# Mutational analysis of a nanobody designed against an iron-sulfur cluster assembly accessory protein

The target was an iron-sulfur cluster assembly accessory protein from unclassified Nitrospirota.

Target sequence: MDSMETTNTPVVTISEAALKEVKRLMNVQGITEGGLRLGVKGGGCSGLSYTVNFDDKIGQYDTVYEVDGIKLIVDAKSAIYLQGTQLDFHKDLTGGAFKFVNPNAQKTCGCGESFSA

Starting nanobody, numbered sequentially along the chain: EVQLVESGGGLVQPGGSLTLSCAASGFTLSSYWNAWYRQAPGKKRELVAGIFSGGHPGYMDSVKGRFTISRDNAKNSVYLQMNSLRAEDTAVYYCATLLEDDDYDYPYYYDYMLWGQGTLVTVSS

Modelled complex:
């Protein structure tokens, strides 16, 4: 009898590159509890803005996924906009940035993304 | 006094359709994120569809292509058109509005969610 939780399947995934960067940042900032909050709000050039923040608080309508010891925290509102996307990390001329990508469609807008550490 | 009042639930056969309505009073619905949630017996309440103040709809995967959320700002109402209904869509459906600023430091927004009383949808042969 599996005690499988219906929330074990990730709505949003994280790439190896992004996971590595999250671990690096958590170590540098001394973050030992909580995880990475992934979110969506209104605004930005497409009418939506993505957010990535460290957070140690988990609310009743959050879903938490664990990937290699890292918690990914997604609120219910954000989940329906983030489903099918992947958090990635790309180094570029600006030193690196987290980015949400859709593996089946490249509908990313660079102007609405934000990250808080 | 602020409230959300759902209507339109009922008994429907598989493959059938229903339209749920949610009328808001005491506040302007279009200033906030509005949503439909559902709760089946013995299950957690789950978000089905939402719509931002700017009109961007979002859907859970299992209802994409079958359900449509819309908002009529003149009637201060949000709707859920449900087509191609399945037995697993049986649940109490709740209208909800998130009454909060865009504050990234507030991860438990439950205290800012305004909920309706729910309307029962039963999909059965």
């Amino acid at each position: 009898m599996d005690s499988m939780e219906t929330t074990n399947t990730p709505v949003v995934t994280i790439s190896e590159a992004a996971l590595k960067e999250v671990k690096r940042l958590m170590n540098v900032q001394g973050i030992t509890e909580g995880g990475l909050r992934l979110g969506v709000k209104g605004g930005g050039c497409s009418g939506l803005s993505y957010t990535v923040n460290f957070d140690d608080k988990i609310g009743q309508y959050d879903t938490v996924y664990e990937v290699d010891g890292i918690k990914l925290i997604v609120d219910a509102k954000s989940a329906i906009y983030l489903q099918g996307t992947q958090l990635d990390f790309h180094k570029d001329l600006t030193g690196g940035a987290f980015k949400f990508v859709n593996p089946n469609a490249q509908k990313t807008c660079g102007c609405g993304e934000s990250f808080s550490a | 006094e602020v409230q959300l009042v759902e209507s339109g639930g009922g008994l429907v056969q598989p493959g059938g359709s229903l339209t749920l309505s949610c009328a808001a009073s005491g506040f302007t619905l279009s200033s906030y994120w509005n949503a439909w949630y559902r709760q089946a017996p013995g299950k957690k309440r789950e978000l089905v569809a939402g719509i931002f103040s700017g009109g961007h709809p979002g859907y859970m995967d299992s209802v994409k292509g079958r359900f449509t959320i819309s908002r009529d700002n003149a009637k201060n109402s949000v709707y859920l058109q449900m087509n191609s209904l399945r037995a697993e869509d049986t649940a109490v459906y709740y209208c909800a509005t998130l009454l909060e600023d865009d504050d990234y430091d507030y991860p438990y927004y439950y205290d800012y969610m305004l909920w309706g009383q729910g309307t029962l949808v039963t999909v059965s042969s």

All structures and outcomes described here were predicted by computation, and none was measured experimentally.

## 1. F52V + H56F + P57I

With F52V + H56F + P57I in CDR2, the modelled interface deteriorated relative to the starting nanobody, which remained the parent. Binder F52 had lain against target V40, K41, G42, L48, K77 and Y81, while binder H56 had hydrogen-bonded to the backbone of target S46. Valine offers less surface and phenylalanine cannot form that bond, but the mutant could not be placed reliably, so neither explanation was established.

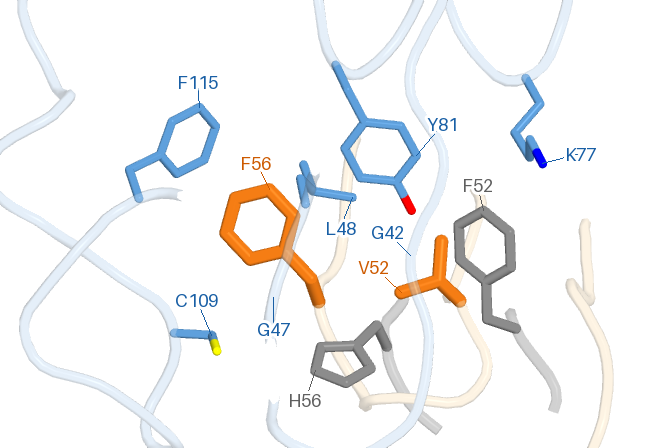
H56F and F52V near target G42, L48, K77 and Y81, with old side chains in gray, new ones in orange and target residues in blue. Each close-up shows one of several predicted models, with close polar atoms joined by dashes; the text counts only contacts that most of the models share.

## 2. G50W + P107M

G50W + P107M produced a large predicted loss. In the parent, the backbone of CDR2 G50 hydrogen-bonded to target Y81, and CDR3 P107 rested on target K57. The mutant's binding mode was uncertain. Tryptophan may have crowded the close approach to Y81, although its effect was not isolated.

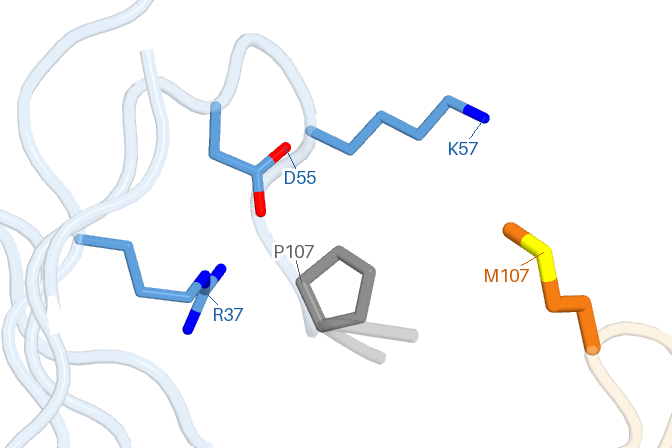
P107M superimposed on the parent's pose, beside target R37, D55 and K57.

## 3. G58E + P107V

The G58E + P107V design was far inferior by the score. Binder G58 had only grazed target I80 and Y81, and binder P107 had met target K57. No dependable complex emerged. A charged side chain may have suited the nonpolar surface of I80 poorly, or removing proline may have loosened CDR3.

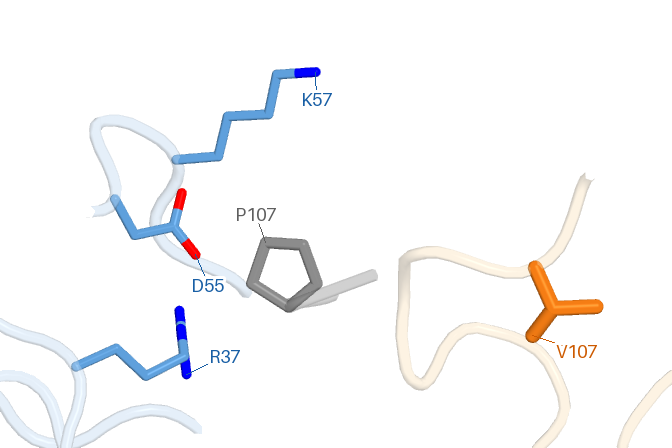
P107V overlaid on the parent's pose, with target R37, D55 and K57.

## 4. F52S + Y104N

F52S + Y104N left predicted binding essentially unchanged and was not retained. Binder position 52 traded broad aromatic packing for a backbone hydrogen bond to target Y81, while position 104 made no persistent contact in either form. The nanobody shifted, losing the bond from its G50 to target Y81 and the contact of its Y109 with target D75. The rearrangement may have compensated for the missing ring.

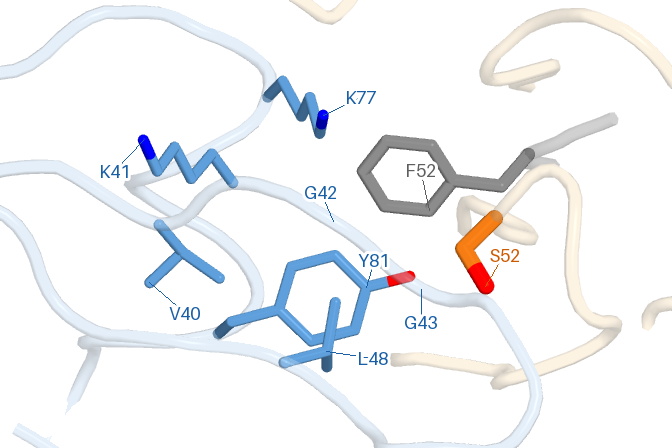
F52S amid target V40, K41, G42, L48, K77 and Y81.

## 5. Y110E

Y110E improved the modelled interface, and this design became the parent. The CDR3 tyrosine had contacted target Q60 and Y61, whereas glutamate kept only Y61. Neighbouring binder Y109, however, gained a hydrogen bond to target D75 and packing against target K77. The benefit therefore appeared indirect, perhaps arising from a better-seated loop.

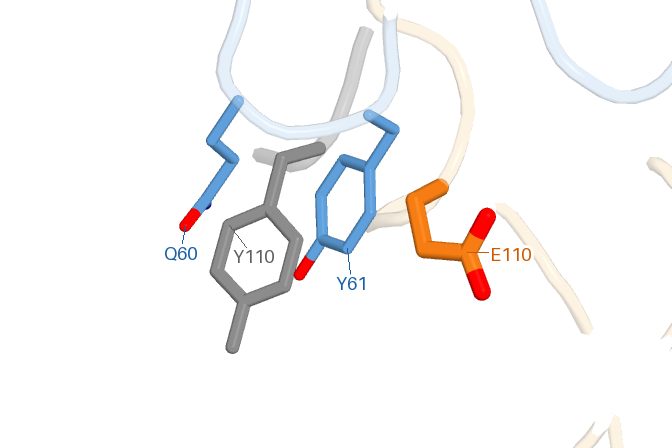
Y110E beside target Q60 and Y61.

## 6. D102F + D103T

D102F + D103T was predicted to impair binding. In the parent, binder D102 shared a main-chain hydrogen bond with target G42, and binder D103 lightly brushed target K41 and G42. The mutant's orientation was unresolved. Removing acidic residues near a lysine may have weakened electrostatic attraction or disturbed the backbone pairing.

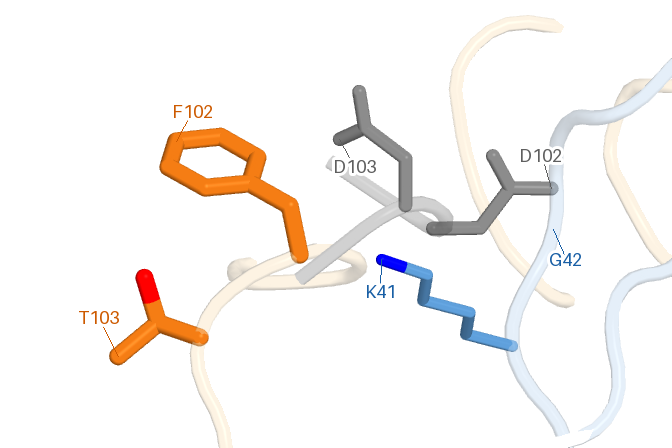
D102F and D103T placed on the parent's pose, near target K41 and G42.

## 7. W33Y + D102Y

With W33Y + D102Y, the modelled interface deteriorated sharply. CDR1 W33 had lain against target K77, and binder D102 had paired with target G42. Tyrosine offers the lysine's aliphatic stem a smaller face than tryptophan does, and a ring at 102 might distort the loop. Without a trustworthy mutant complex, both ideas remained conjecture.

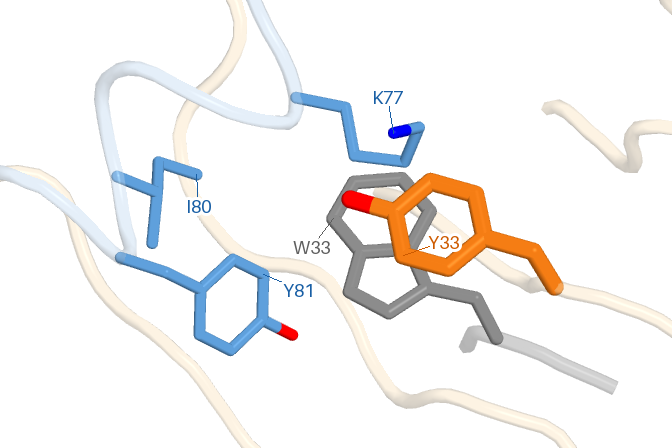
W33Y with target K77, I80 and Y81.

## 8. H56A + P57T + D101P

H56A + P57T + D101P gave a predicted gain, and all three mutations were carried forward. Binder A56 preserved the histidine's contact with target L48 and backbone bond to Y81, and also met target G47. Binder position 57 stayed marginal to Y81, and position 101 still lacked a stable contact.

Elsewhere, binder D105 gained packing against target T51 and a hydrogen bond to N53. Binder F52, D61 and Y108 lost interactions with target K77, Q83 and G59, respectively. Proline may have stiffened CDR3 in a shape that presented D105, but no mutation was tested alone.

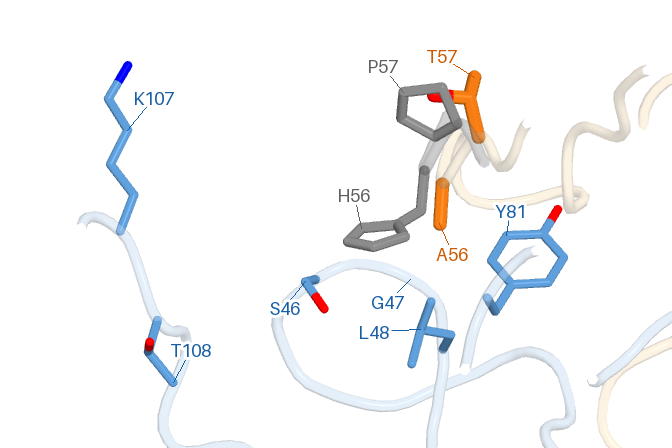
H56A and P57T near target S46, G47, L48 and Y81.

## 9. T57M + D102Q + E110L

T57M + D102Q + E110L was markedly inferior by the score. The parent's T57 had skimmed target Y81, its D102 had bonded to the G42 backbone, and its E110 had contacted Y61. The mutant had no well-defined placement. Loss of negative charge from CDR3 was one possible cause.

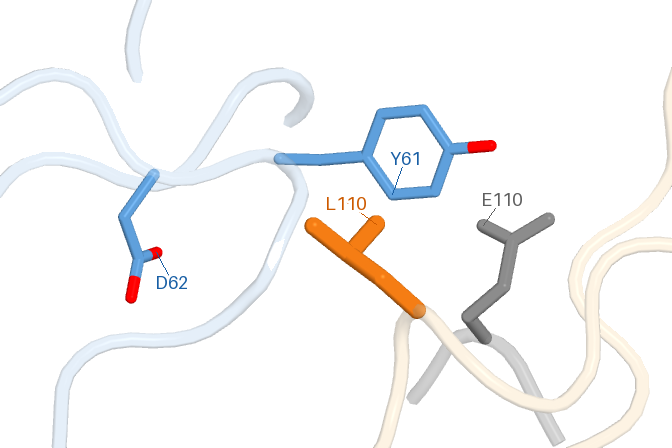
E110L beside target Y61 and D62.

## 10. Y112N

Y112N made no appreciable difference to predicted binding, and the parent was kept. Neither tyrosine nor asparagine at this CDR3 position engaged the target consistently, in keeping with the neutral result.

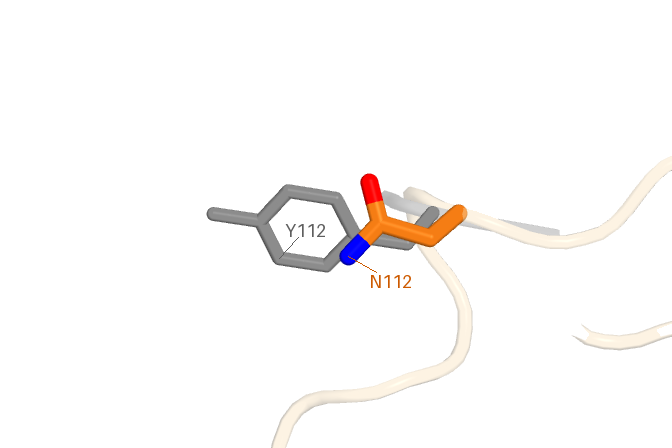
Y112N, with no target residue near enough to be drawn.

## 11. G58T + D103R

A large predicted loss followed G58T + D103R. Both binder positions had been peripheral, G58 beside target I80 and Y81, and D103 beside target K41 and G42. The mutant could not be positioned with confidence. Arginine may have been repelled by K41, or position 58 may have required glycine's small size and flexibility.

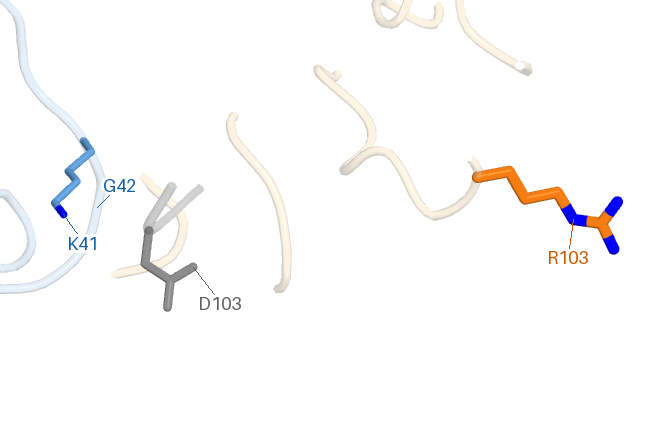
D103R mapped onto the parent's pose, with target K41 and G42.

## 12. Y109I

The Y109I design was about level with the parent by the score and was not adopted. Binder Y109 had contacted target D75 and K77 and hydrogen-bonded to the K77 backbone. Isoleucine retained only the K77 packing, suggesting that a nonpolar contact was sufficient here.

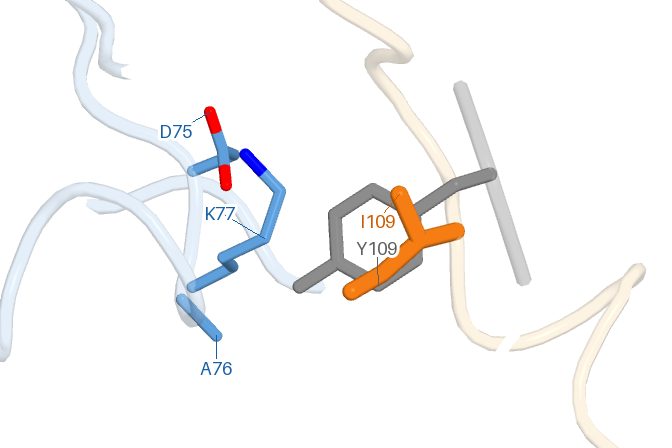
Y109I next to target D75, A76 and K77.

## 13. G50R + Y59W + P107S

G50R + Y59W + P107S was predicted to impair binding severely. In the parent, binder G50 bonded to target Y81, binder Y59 bordered target I80 and Q83, and binder P107 leaned on target R37. No reliable arrangement was found for the mutant. As in design 2, added bulk at 50 coincided with loss of the proline, so their effects could not be separated.

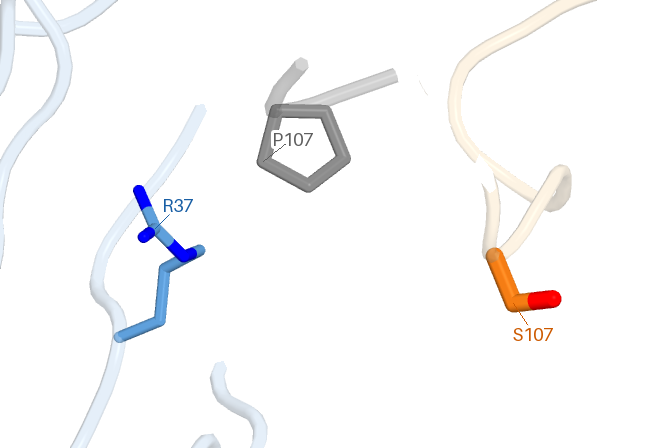
P107S superimposed on the parent's pose, beside target R37.

## 14. A56G + L98D + P101D

The modelled interface deteriorated with A56G + L98D + P101D. Binder D98 formed a salt bridge with target K77, which leucine had scarcely reached. Binder G56, however, kept only its backbone bond to target Y81 and no longer packed against G47 and L48.

Binder D105 also lost target T51 and N53, and binder P107 lost R37, although binder Y108 regained G59. Removing the alanine methyl group and the proline constraint may have outweighed any benefit from the ion pair.

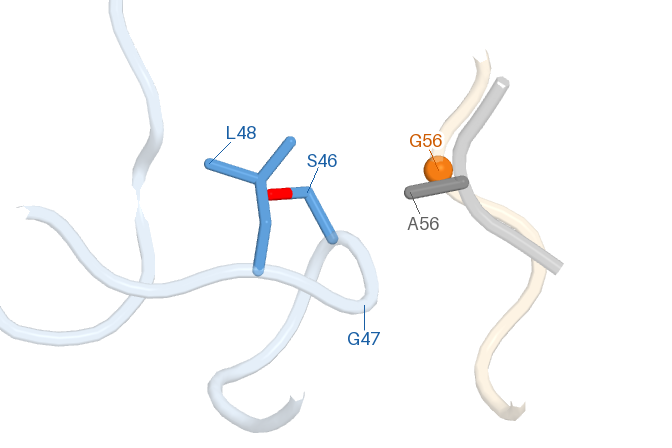
A56G near target S46, G47 and L48.

## 15. L98D + Y112N

L98D + Y112N yielded a large predicted gain, and both mutations were kept. Like the leucine before it, binder D98 only grazed target K77, and position 112 still had no steady contact. Binder F52 regained target K77, binder Y59 formed a main-chain hydrogen bond with target I80, and binder D111 hydrogen-bonded to target Y61. Binder P107 lost target R37.

Because Y112N alone had been neutral, the gain probably depended on L98D, by itself or in combination. Negative charge near K77 may have helped seat the loops, but the direct contacts of the mutated residues did not explain the size of the effect.

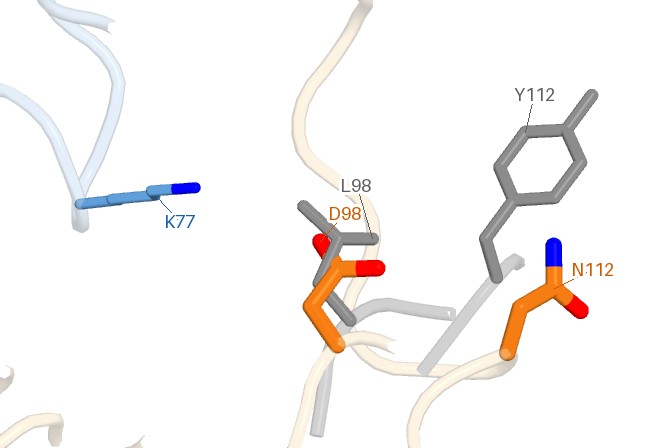
L98D and Y112N, shown with target K77.

## Final design and target preferences

Design 15 was the best overall and far superior to the starting nanobody by the score. It carried H56A + P57T + L98D + D101P + Y110E + Y112N, and its interface was predicted with confidence.

Final sequence: EVQLVESGGGLVQPGGSLTLSCAASGFTLSSYWNAWYRQAPGKKRELVAGIFSGGATGYMDSVKGRFTISRDNAKNSVYLQMNSLRAEDTAVYYCATDLEPDDYDYPYYEDNMLWGQGTLVTVSS

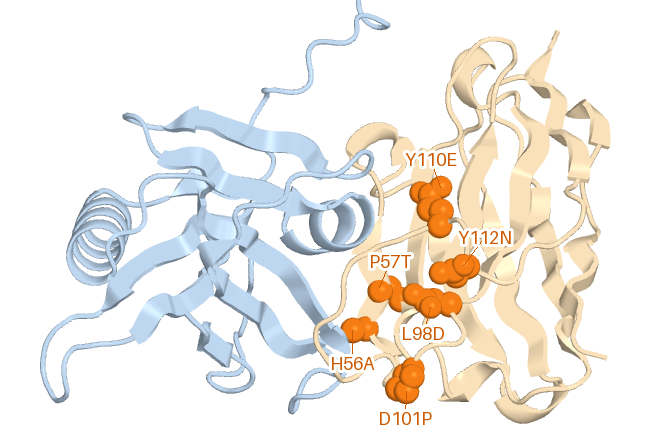
The final complex, with the target in pale blue, the binder in pale orange and side chains differing from the start as orange spheres.

The predictions favored aromatic and nonpolar cover for the target's helical K77, I80 and Y81, supplied by binder W33, L47 and F52, although serine at 52 was tolerated in a shifted pose. Backbone hydrogen bonds ran from binder G50 and A56 to target Y81, from Y59 to target I80, and from D102 to target G42. Binder Y108 covered target Y61, D75, A76 and K77, while position 109 accepted tyrosine or isoleucine.

In CDR3, the favored designs combined P101 with acidic residues: D98 near target K77, D105 at target T51 and N53, and E110 and D111 at target Y61. The predictions disfavored designs that enlarged binder G50 or G58, replaced D102, D103 or P107, or removed A56 and P101 together. Those changes were tested only alongside other mutations, so each remained a caution rather than an isolated cause.